The surface that this nanobody covers on its target, adenosylcobinamide kinase from Eubacteriales, is a mixed one: helices, strands and loops meet there, and acidic side chains sit among exposed greasy ones. The structures here, and every statement about binding, come from computation and not from experiment.

Target sequence: MIFITGGQAQGKTEFAYSFFQDKDIAAADGRCSGYGEALEAELILHLECYVLRLMQEGTDPAVFAGELIEKNGGAVVVADEIGCGIVPADAFAREYREKDGRVCQKIAAFSDEVYRVVCGLGSRIK
Starting nanobody: QVQLVESGGGLVQAEGSLRLSCLVSGDVGSHYTLGWYRQAPGKQREFVARIGPLGSIKYADSVRGRFTISKDNSKKTLYLQMGSLQPEDTAVYYCRLTNGRAYWGQGTQVTVSS

Folding the sequences together gives this model.
């Protein structure tokens, strides 16, 4: 597994596509794609949105992270960094930061390579 | 050290059939996607078919119903059964594997005569 993280609009998606040398791939987008699609995808975008959707449905996001590792451990996974900056006052938003952080730690610990993308430049941190 | 070797290409008449093979060697891990791509002269490479890590299959619309992708894990071989071939299917066919990184074969020529 390759895990790619960074702030919004930093060029993470373009950086992730560079691993495939083609844009016509099996991609799952956490903003709109099903959870089952992620288990078959070559590229998983917006992991943080899968976490949010699972929380809204009352499901533990860590279970989904475990399924990704078990069933699709060869994927490239992209997540926006959340929880940088001001701590939210809303209880749900604080829980989201915590659960997303735990999911990202689990994915990063499993991954062979971890990158952080800043201004379109990927830096390998694992 | 991952290597992909295609075979089974050749010349065939329109409405004919061919079976392509791709032998996979090296350490590919336990979770990967296998697929076929093709490139006609003067055109960009295009997707043909793929099998995901759980066995989900997708076809390009242009080949749906005519081509069948399959694999044999014991032989480490990916197949493409091509039926109802048309001149537009003439291309170099490439085998591809992804496991976080992409690996490509050297390709096999398929030529369909009218």
């Amino acid at each position: 597994m390759i895990f790619i993280t960074g702030g919004q609009a930093q060029g993470k998606t373009e950086f992730a596509y560079s691993f495939f040398q083609d844009k016509d791939i099996a991609a799952a987008d956490g903003r709109c794609s099903g959870y089952g699609e992620a288990l078959e995808a070559e590229l998983i975008l917006h992991l943080e949105c899968y976490v949010l959707r699972l929380m809204q449905e009352g499901t533990d996001p860590a279970v989904f992270a475990g399924e990704l590792i078990e069933k699709n451990g060869g994927a490239v996974v992209v997540a926006d960094e959340i929880g940088c900056g001001i701590v939210p006052a809303d209880a749900f938003a604080r829980e989201y930061r915590e659960k997303d952080g735990r999911v990202c730690q689990k994915i990063a610990a499993f991954s062979d390579e971890v990158y952080r993308v800043v201004c379109g430049l990927g830096s390998r941190i694992k | 050290q991952v290597q992909l070797v295609e075979s089974g290409g050749g010349l065939v008449q329109a409405e004919g059939s061919l079976r392509l093979s791709c032998l996979v060697s090296g350490d590919v891990g336990s979770h990967y996607t296998l697929g076929w791509y093709r490139q006609a002269p003067g055109k960009q490479r295009e997707f043909v078919a793929r099998i995901g890590p759980l066995g989900s299959i997708k076809y390009a619309d242009s080949v749906r119903g005519r081509f069948t992708i399959s694999k044999d894990n014991s032989k480490k071989t990916l197949y493409l059964q091509m039926g109802s071939l048309q001149p537009e299917d003439t291309a170099v066919y490439y085998c591809r594997l992804t496991n976080g990184r992409a690996y490509w074969g050297q390709g096999t020529q398929v030529t369909v005569s009218s």

Numbering runs sequentially along each chain. In the starting model, CDR1 lay over the target's loop at Asn72 and Gly73, while CDR2 sat on the helix carrying Leu39 and Glu40. CDR3 ran between Phe19 and Phe20 on one side and Gly74 on the other, with binder Arg96 and Arg101 forming salt bridges to target Glu42 and Glu113. Framework Arg45 made another to Asp22. Each trial altered the current lead, and a variant replaced it only if predicted to bind better.

The first trial joined His31Leu in CDR1 to Gly55Arg in CDR2. The His31 side chain had hydrogen-bonded to the backbone of target Glu70 and Gly73 and rested on Lys71 and Asn72; Gly55 only grazed Glu40. His31Leu + Gly55Arg was predicted to make binding much weaker, so the lead stood. The model found no dependable placement for the variant. Leucine cannot hydrogen-bond as histidine did, which may have contributed.

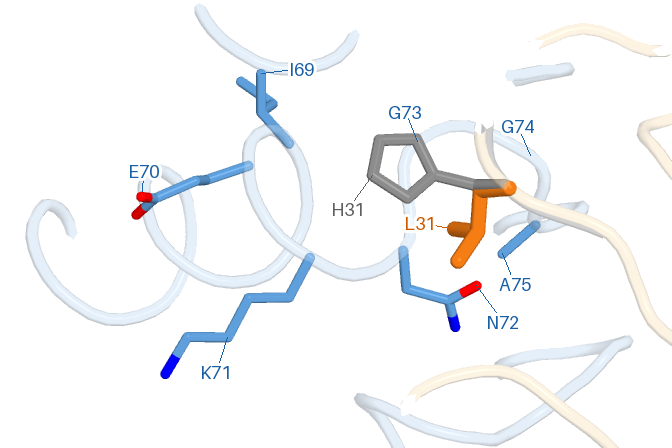
His31Leu laid onto the earlier design's pose, with the old side chain gray, the new one orange and target residues, including Glu70, Lys71 and Gly73, blue. In every panel, a dashed line is a polar contact in that particular model; some don't hold up in repeat predictions, and the text doesn't count them.

The next trial paired Thr33Asn in CDR1 with Arg50Lys in CDR2. Thr33 had rested on target Glu42 and Arg50 on Ala26. With both mutations made, binding was likely, by the model's estimate, to be far poorer, and the lead was kept. The nanobody settled in a shifted pose: Asn33 now bonded to Asn72 and to the backbone of Gly73 and Gly74, and Lys50 to the backbone of Leu39. His31 lost its bond to Glu70, so the new polar contacts perhaps came at the expense of a better overall fit.

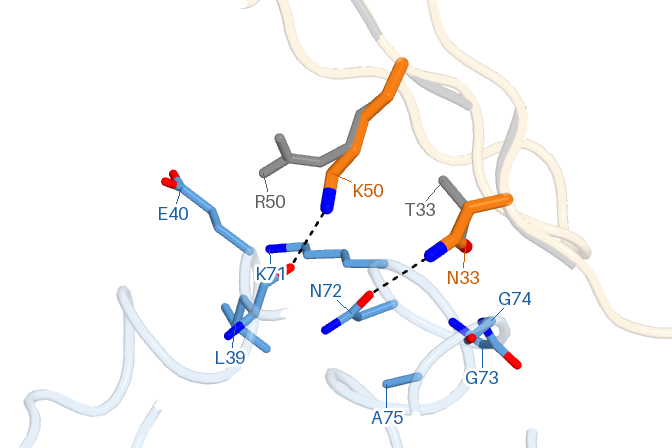
Thr33Asn and Arg50Lys, with the old binder laid onto the new pose, near target Leu39, Glu40, Asn72 and Gly73.

Three mutations came together in the third trial: Gly52Leu and Leu54Ser in CDR2, and Asn99Asp in CDR3. Leu54 had covered target Leu39 and Glu40 and bonded to Glu40 through its own backbone; Gly52 and Asn99 made only marginal contact, with Glu40 and Gly74. Binding was assessed for the triple variant, which was predicted to bind far less strongly than the current lead, so nothing carried forward. No reliable pose emerged. Leucine's bulk in place of Gly52 may have crowded the loop, but the three effects cannot be separated.

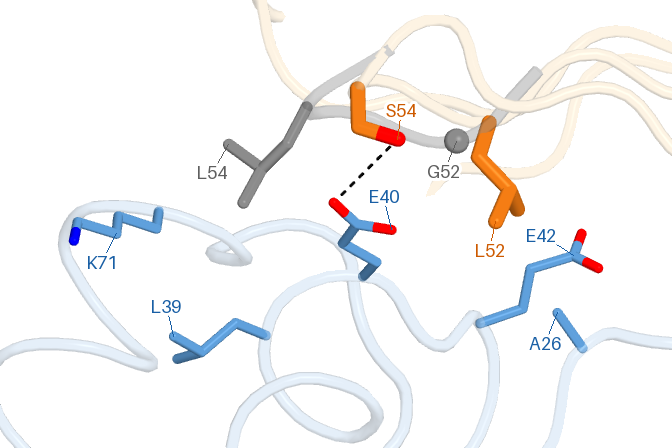
Leu54Ser and Gly52Leu near target Leu39, Glu40 and Lys71.

The fourth trial combined Gly52Thr and Gly55Leu in CDR2 with Ala102Ser in CDR3. Both glycines lay at the edge of contact with target Glu40, whereas Ala102 paired backbone to backbone with Phe19 and rested on Phe20. Introducing all three into the binder was computed to lower its affinity for the target greatly, and the lead was unchanged. The variant's position could not be modelled with confidence. Side chains replacing two glycines may have cost the loop room or flexibility.

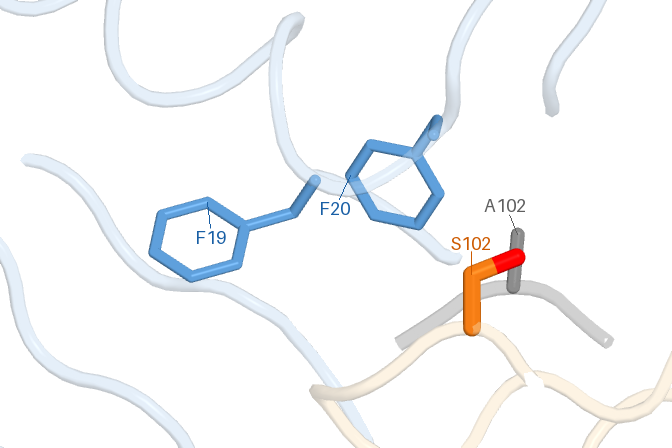
Ala102Ser beside target Phe19 and Phe20.

His31Thr in CDR1 and Thr98Met in CDR3 followed. His31 still held the backbone of target Glu70 and Gly73, and Thr98 touched Phe20 and Glu42, with a hydrogen bond to the latter. Given His31Thr + Thr98Met, the model expected severely diminished binding, and the lead remained. It offered no pose to trust. Threonine is smaller than histidine and may not have spanned the same contacts, though methionine's part is unknown.

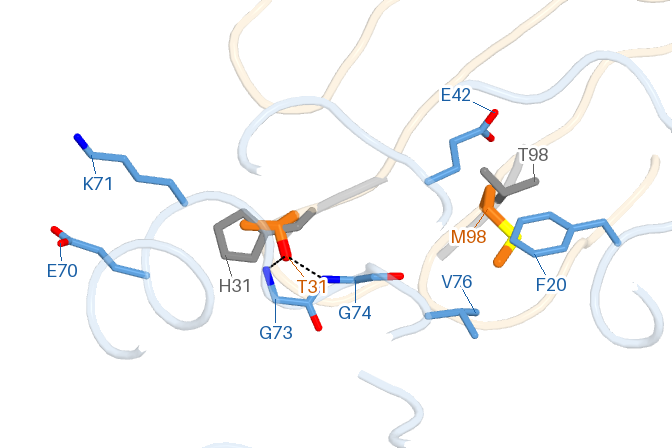
His31Thr and Thr98Met near target Phe20, Glu42, Glu70 and Gly73.

Next came Leu54Arg in CDR2 with Arg101Asp in CDR3. Leu54 lay over target Leu39 and Glu40; Arg101 rested on Phe19 and formed the salt bridge to Glu113. Leu54Arg + Arg101Asp was predicted to make binding much weaker, leaving the lead in place. The variant had no well-defined modelled position. Aspartate would set a negative charge where a positive one had met Glu113, a probable source of repulsion.

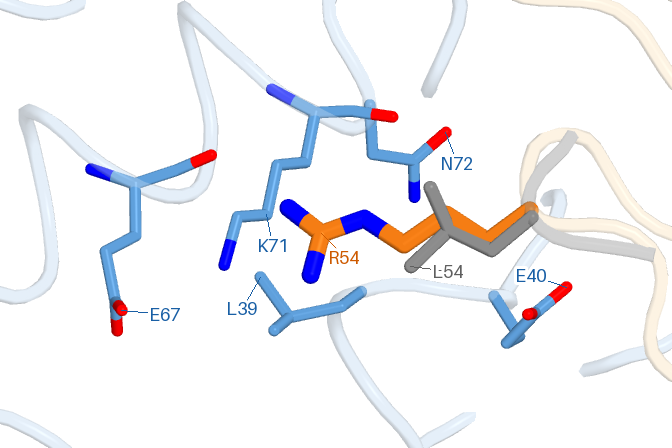
Leu54Arg laid onto the earlier design's pose, near target Leu39, Glu40 and Lys71.

Three lysines entered in the seventh trial: Arg50Lys in CDR2, and Asn99Lys and Gly100Lys in CDR3. Arg50 rested on target Ala26, Asn99 skimmed Gly74, and Gly100 paired with Gly74 backbone to backbone. With these mutations made, binding was likely to be much poorer, on the model's reckoning, and the lead was retained. The predicted placement was too uncertain to read contacts from, so the cause stays open.

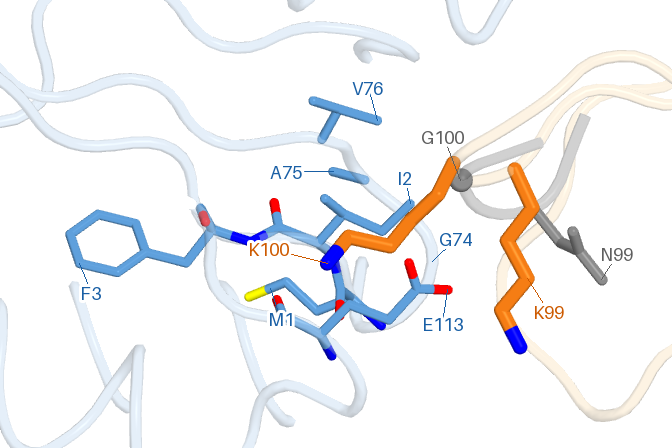
Gly100Lys and Asn99Lys laid onto the earlier design's pose, near target Met1, Ile2, Gly74 and Glu113.

The eighth trial changed two CDR2 residues, Pro53Ser and Ser56Arg. Both had lain against target Glu40, and Ser56 also bonded to it through its backbone. Binding was assessed for the double variant, which was predicted to bind far less strongly than the current lead; the lead stood. Arg56 did form a salt bridge with Glu40, but Ser53 merely brushed Lys71. Arg45 lost its bond to the backbone of Gln21, and Leu54 its backbone bond to Glu40. The added charge pair apparently did not repay those losses.

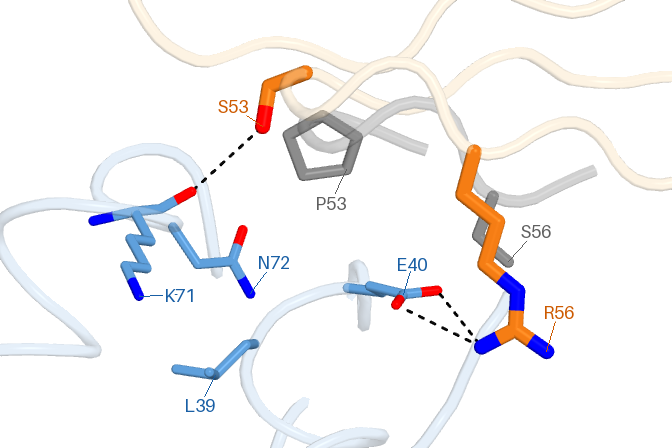
Pro53Ser and Ser56Arg near target Leu39, Glu40, Lys71 and Asn72.

Gly52Thr in CDR2 was then joined by Thr98Leu and Gly100Thr in CDR3. Gly52 was a peripheral neighbor of target Glu40, Thr98 touched Phe20 and bonded to Glu42, and Gly100 paired with Gly74. Introducing the three into the binder was computed to lower its affinity for the target greatly, and none was kept. The model could not place the variant convincingly. Leucine is bulkier than threonine and may have fitted poorly at position 98, but the trial does not isolate it.

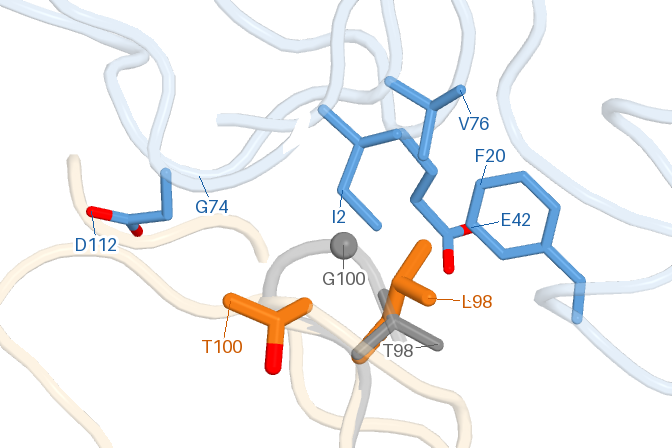
Gly100Thr and Thr98Leu laid onto the earlier design's pose, near target Phe20, Glu42, Gly74 and Asp112.

The tenth trial put Thr33Asn in CDR1 alongside Leu54Lys in CDR2. Thr33 rested on target Glu42, and Leu54 on Leu39 and Glu40. Given Thr33Asn + Leu54Lys, the model expected severely diminished binding, so the lead was untouched. Again the pose was unresolved. Lysine's charge is opposite to that of Glu40, so charge attraction alone evidently did not secure a good prediction.

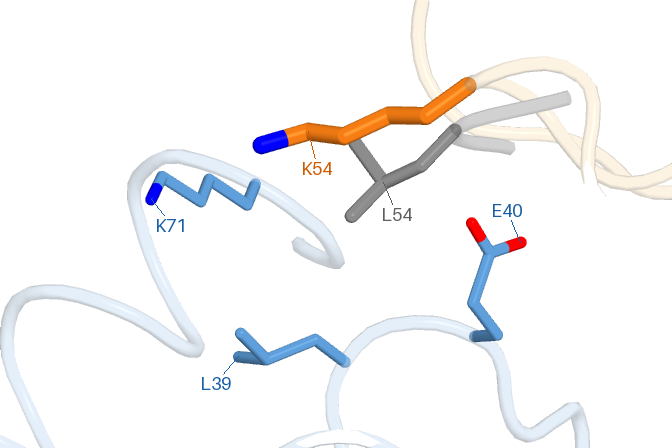
Leu54Lys laid onto the earlier design's pose, near target Leu39, Glu40 and Lys71.

Arg50Leu in CDR2 and Arg101Thr in CDR3 came next. Arg50 touched target Ala26, while Arg101 rested on Phe19 and held Glu113 by a salt bridge. Arg50Leu + Arg101Thr was predicted to make binding much weaker, and the lead persisted. No firm contacts could be read for the variant. Threonine carries no charge, so it could not have kept the salt bridge, a likely part of the loss.

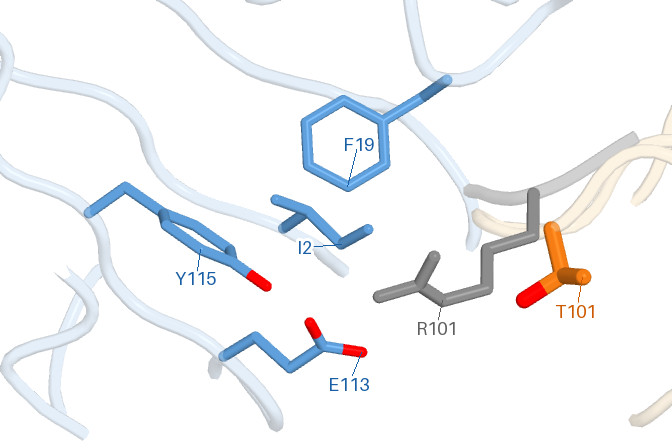
Arg101Thr laid onto the earlier design's pose, near target Phe19, Glu113 and Tyr115.

The twelfth trial joined Ser56His in CDR2 to Gly100Ser and Ala102Val in CDR3. Ser56 bonded to target Glu40 through its backbone, Gly100 paired with Gly74, and Ala102 paired with Phe19 while touching Phe20. With all three made, binding was likely to be far poorer, according to the model, and the lead stayed. Ser100 kept its pairing and added bonds to the backbone of Gly74 and Ala75, and Arg96 gained a salt bridge with Asp22. However, His56 and Val102 lost their backbone bonds, as Arg45 did its bond to Gln21. Valine's extra bulk may have disturbed the pairing with Phe19.

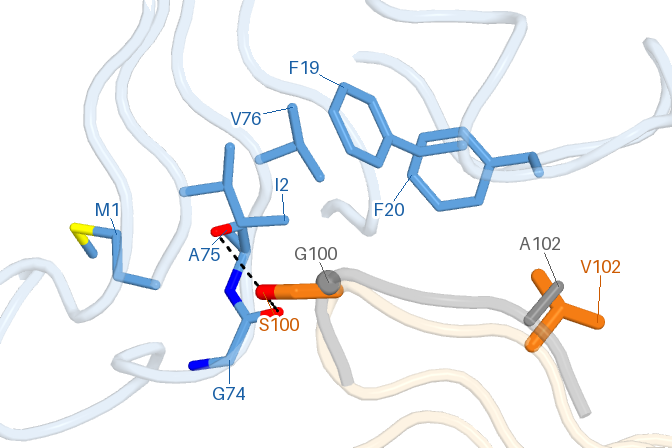
Gly100Ser and Ala102Val near target Ile2, Phe19, Phe20 and Gly74.

Ser30Lys in CDR1, Leu54Ser in CDR2 and Thr98Ala in CDR3 formed the following trial. Ser30 had no steady target contact, Leu54 covered Leu39 and Glu40, and Thr98 touched Phe20 and bonded to Glu42. Binding was assessed for this triple variant, which was predicted to bind more strongly than the current lead and so replaced it. Ser54 kept the backbone bond to Glu40 and added one from its side chain; Ala98 still touched Phe20 and Glu42, without the hydrogen bond. Lys30 gained no steady contact. Small residues may suit positions 54 and 98, but the gain cannot be assigned to any one mutation.

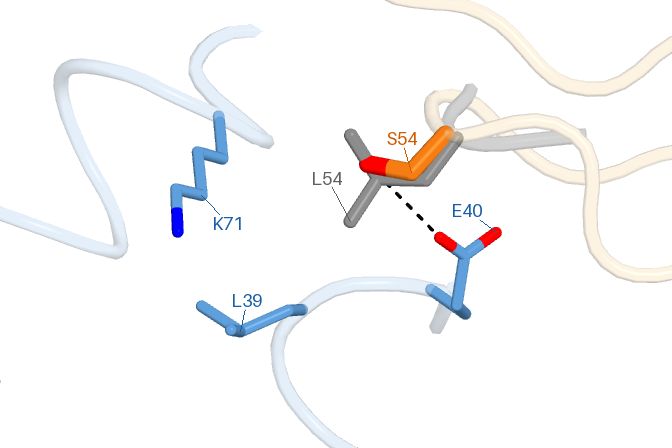
Leu54Ser near target Leu39, Glu40 and Lys71.

On this new lead, Arg50Asp was combined with Ser54Arg, both in CDR2. Arg50 touched target Ala26, and Ser54 bonded to Glu40 through backbone and side chain. Introducing the pair into the binder was computed to lower its affinity for the target greatly, so Arg50 and Ser54 were kept. The variant's pose was not dependable. Aspartate brings negative charge to an already acidic neighborhood, which may have been unfavorable.

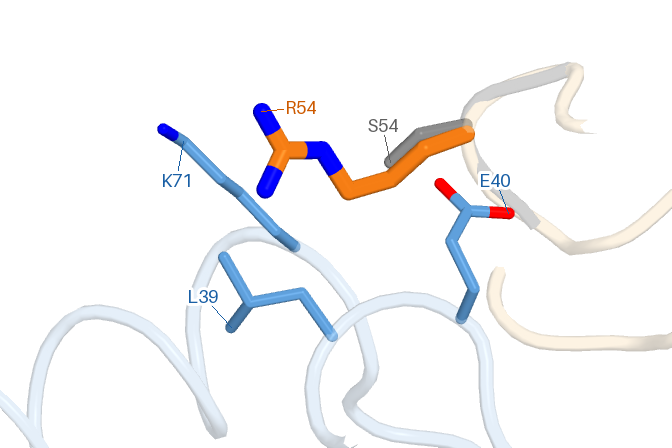
Ser54Arg laid onto the earlier design's pose, near target Leu39, Glu40 and Lys71.

Ser54Arg returned in the next trial with its neighbor Gly55Val. Ser54 held target Glu40, which Gly55 scarcely reached. Given Ser54Arg + Gly55Val, the model expected severely diminished binding, and the lead held. It could not settle the variant's position. Two larger side chains in adjacent places may have been hard to accommodate.

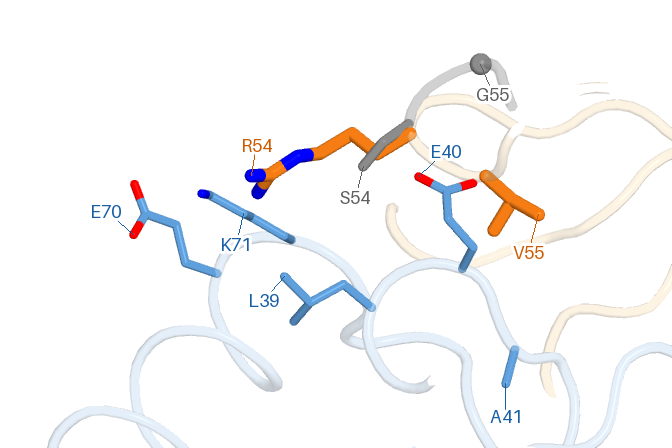
Ser54Arg and Gly55Val laid onto the earlier design's pose, near target Leu39, Glu40 and Lys71.

Gly55Asp in CDR2 and Arg96Asn in CDR3 were tried together next. Gly55 lay just within reach of target Glu40, and Arg96 formed a salt bridge with Glu42. Gly55Asp + Arg96Asn was predicted to make binding much weaker, so neither was adopted. The modelled placement was unreliable. Asparagine is uncharged and could not preserve the salt bridge, a plausible contributor.

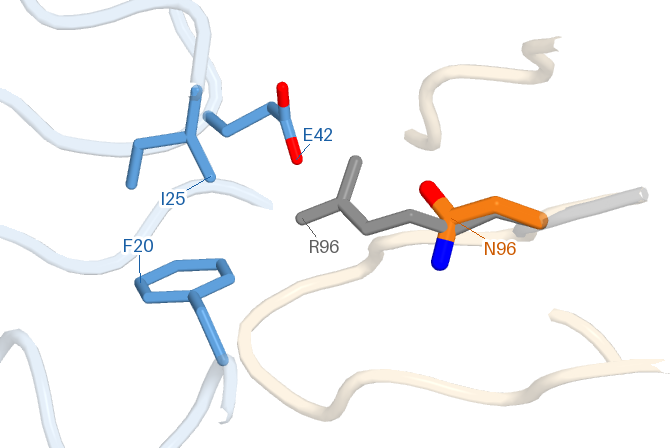
Arg96Asn laid onto the earlier design's pose, near target Phe20, Ile25 and Glu42.

Thr33Leu in CDR1 then accompanied Asn99Asp in CDR3. Thr33 rested on target Glu42, and Asn99 lay at the margin by Gly74. With both made, binding was likely, in the model's estimate, to be much poorer, and the lead continued. Both new residues kept the old contacts. Arg101 gained Ile2, while His31 lost contact with Gly73 and Ala98 with Phe20. These modest shifts do not account for so large a predicted drop.

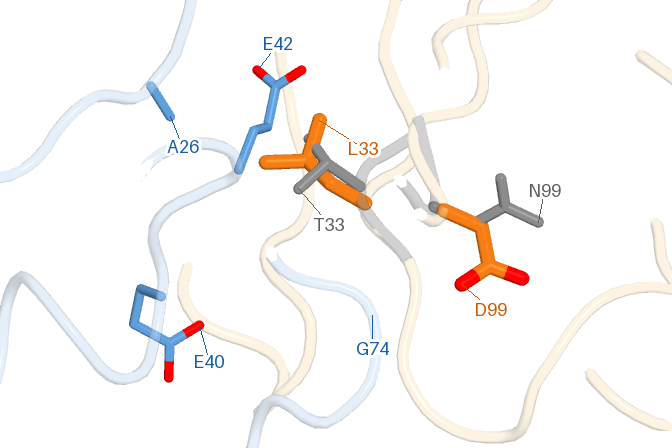
Thr33Leu and Asn99Asp near target Ala26, Glu40, Glu42 and Gly74.

The next trial gathered Ser54Lys in CDR2 with Asn99Val and Arg101Met in CDR3. Ser54 bonded to target Glu40, Asn99 sat beside Gly74 with little contact, and Arg101 joined Phe19 and Glu113. Binding was assessed for the triple variant, which was predicted to bind far less strongly than the current lead, so the lead endured. No credible pose was obtained. Methionine can be greasy against Phe19 but cannot pair with Glu113's charge, which may have mattered.

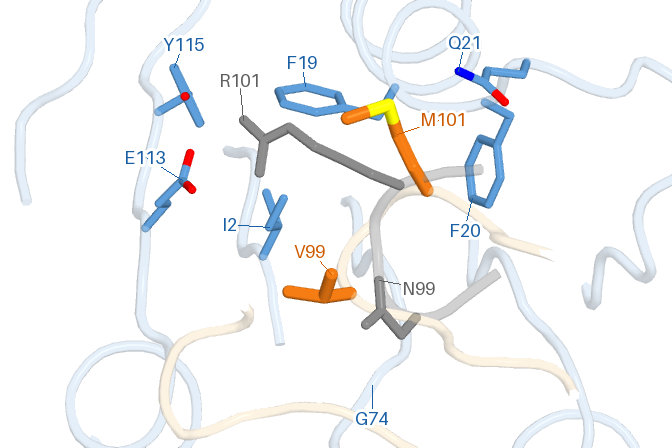
Arg101Met and Asn99Val near target Ile2, Phe19, Gly74 and Glu113.

Thr33His in CDR1 and Gly100Gln in CDR3 made up the next trial. Thr33 rested on target Glu42, and Gly100 paired backbone to backbone with Gly74. Introducing Thr33His + Gly100Gln into the binder was computed to raise its affinity for the target, and the variant became the lead. His33 bonded to the backbone of Glu40 and touched Ala41 and Glu42. Gln100 kept the Gly74 pairing, bonded to Asp112 and the backbone of Met1, and lay against Ile2. Arg45 regained its bond to Gln21, although Pro53 and Ser56 no longer rested on Glu40. Larger polar side chains probably helped here, but their shares cannot be divided.

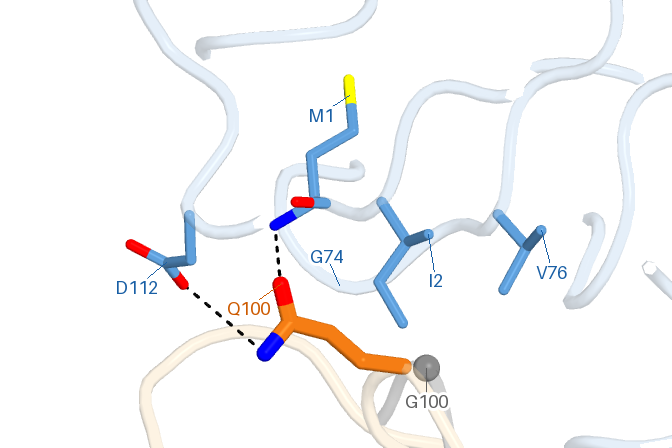
Gly100Gln near target Met1, Ile2, Gly74 and Asp112.

That was the last trial, and its variant is the overall best, predicted to bind better than the starting nanobody. It carries Ser30Lys, Thr33His, Leu54Ser, Thr98Ala and Gly100Gln.

Final nanobody: QVQLVESGGGLVQAEGSLRLSCLVSGDVGKHYHLGWYRQAPGKQREFVARIGPSGSIKYADSVRGRFTISKDNSKKTLYLQMGSLQPEDTAVYYCRLANQRAYWGQGTQVTVSS

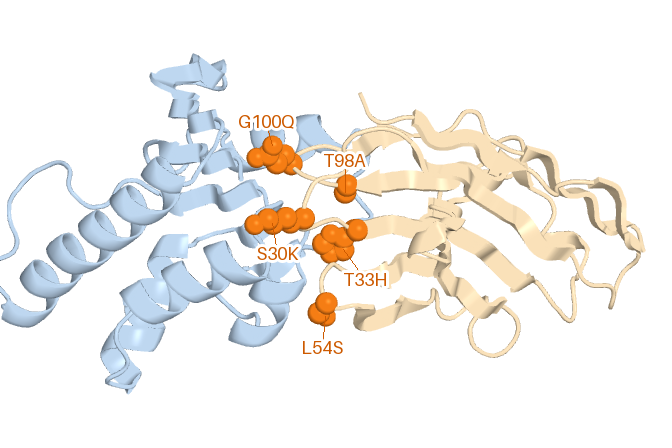
The whole final complex, with the target pale blue, the binder pale orange and the side chains that differ from the start shown as orange spheres.

The predictions favor a binder that answers this target's acidic groups with well-placed positive charge. Arg101 and Arg96 face Glu113 and Glu42, and every replacement tried at either position came in a much weaker variant, though never alone. Arg45, paired with Asp22, was never changed and seems worth keeping. In CDR1, histidine is favored at 31 for the backbone of Glu70 and Gly73, and at 33 for the backbone of Glu40; leucine or threonine at 31, and asparagine or leucine at 33, appeared only in losing combinations.

Near Glu40, position 54 seems to want a small polar residue. Serine sat in the improved designs, whereas arginine and lysine failed in every combination, despite their attractive charge. At 98, alanine is favored over methionine or leucine. Position 100 can take glutamine, which reaches Met1 and Asp112; lysine, threonine and serine there fared badly in company. Ala102 is best left small, to keep its pairing with Phe19.

Caution is also advised at Gly52, Gly55, Arg50 and Asn99, where every substitution tried accompanied a large predicted loss, and at Pro53 and Ser56, where fewer were tried. Because mutations always came in groups, these remain leanings, not isolated effects.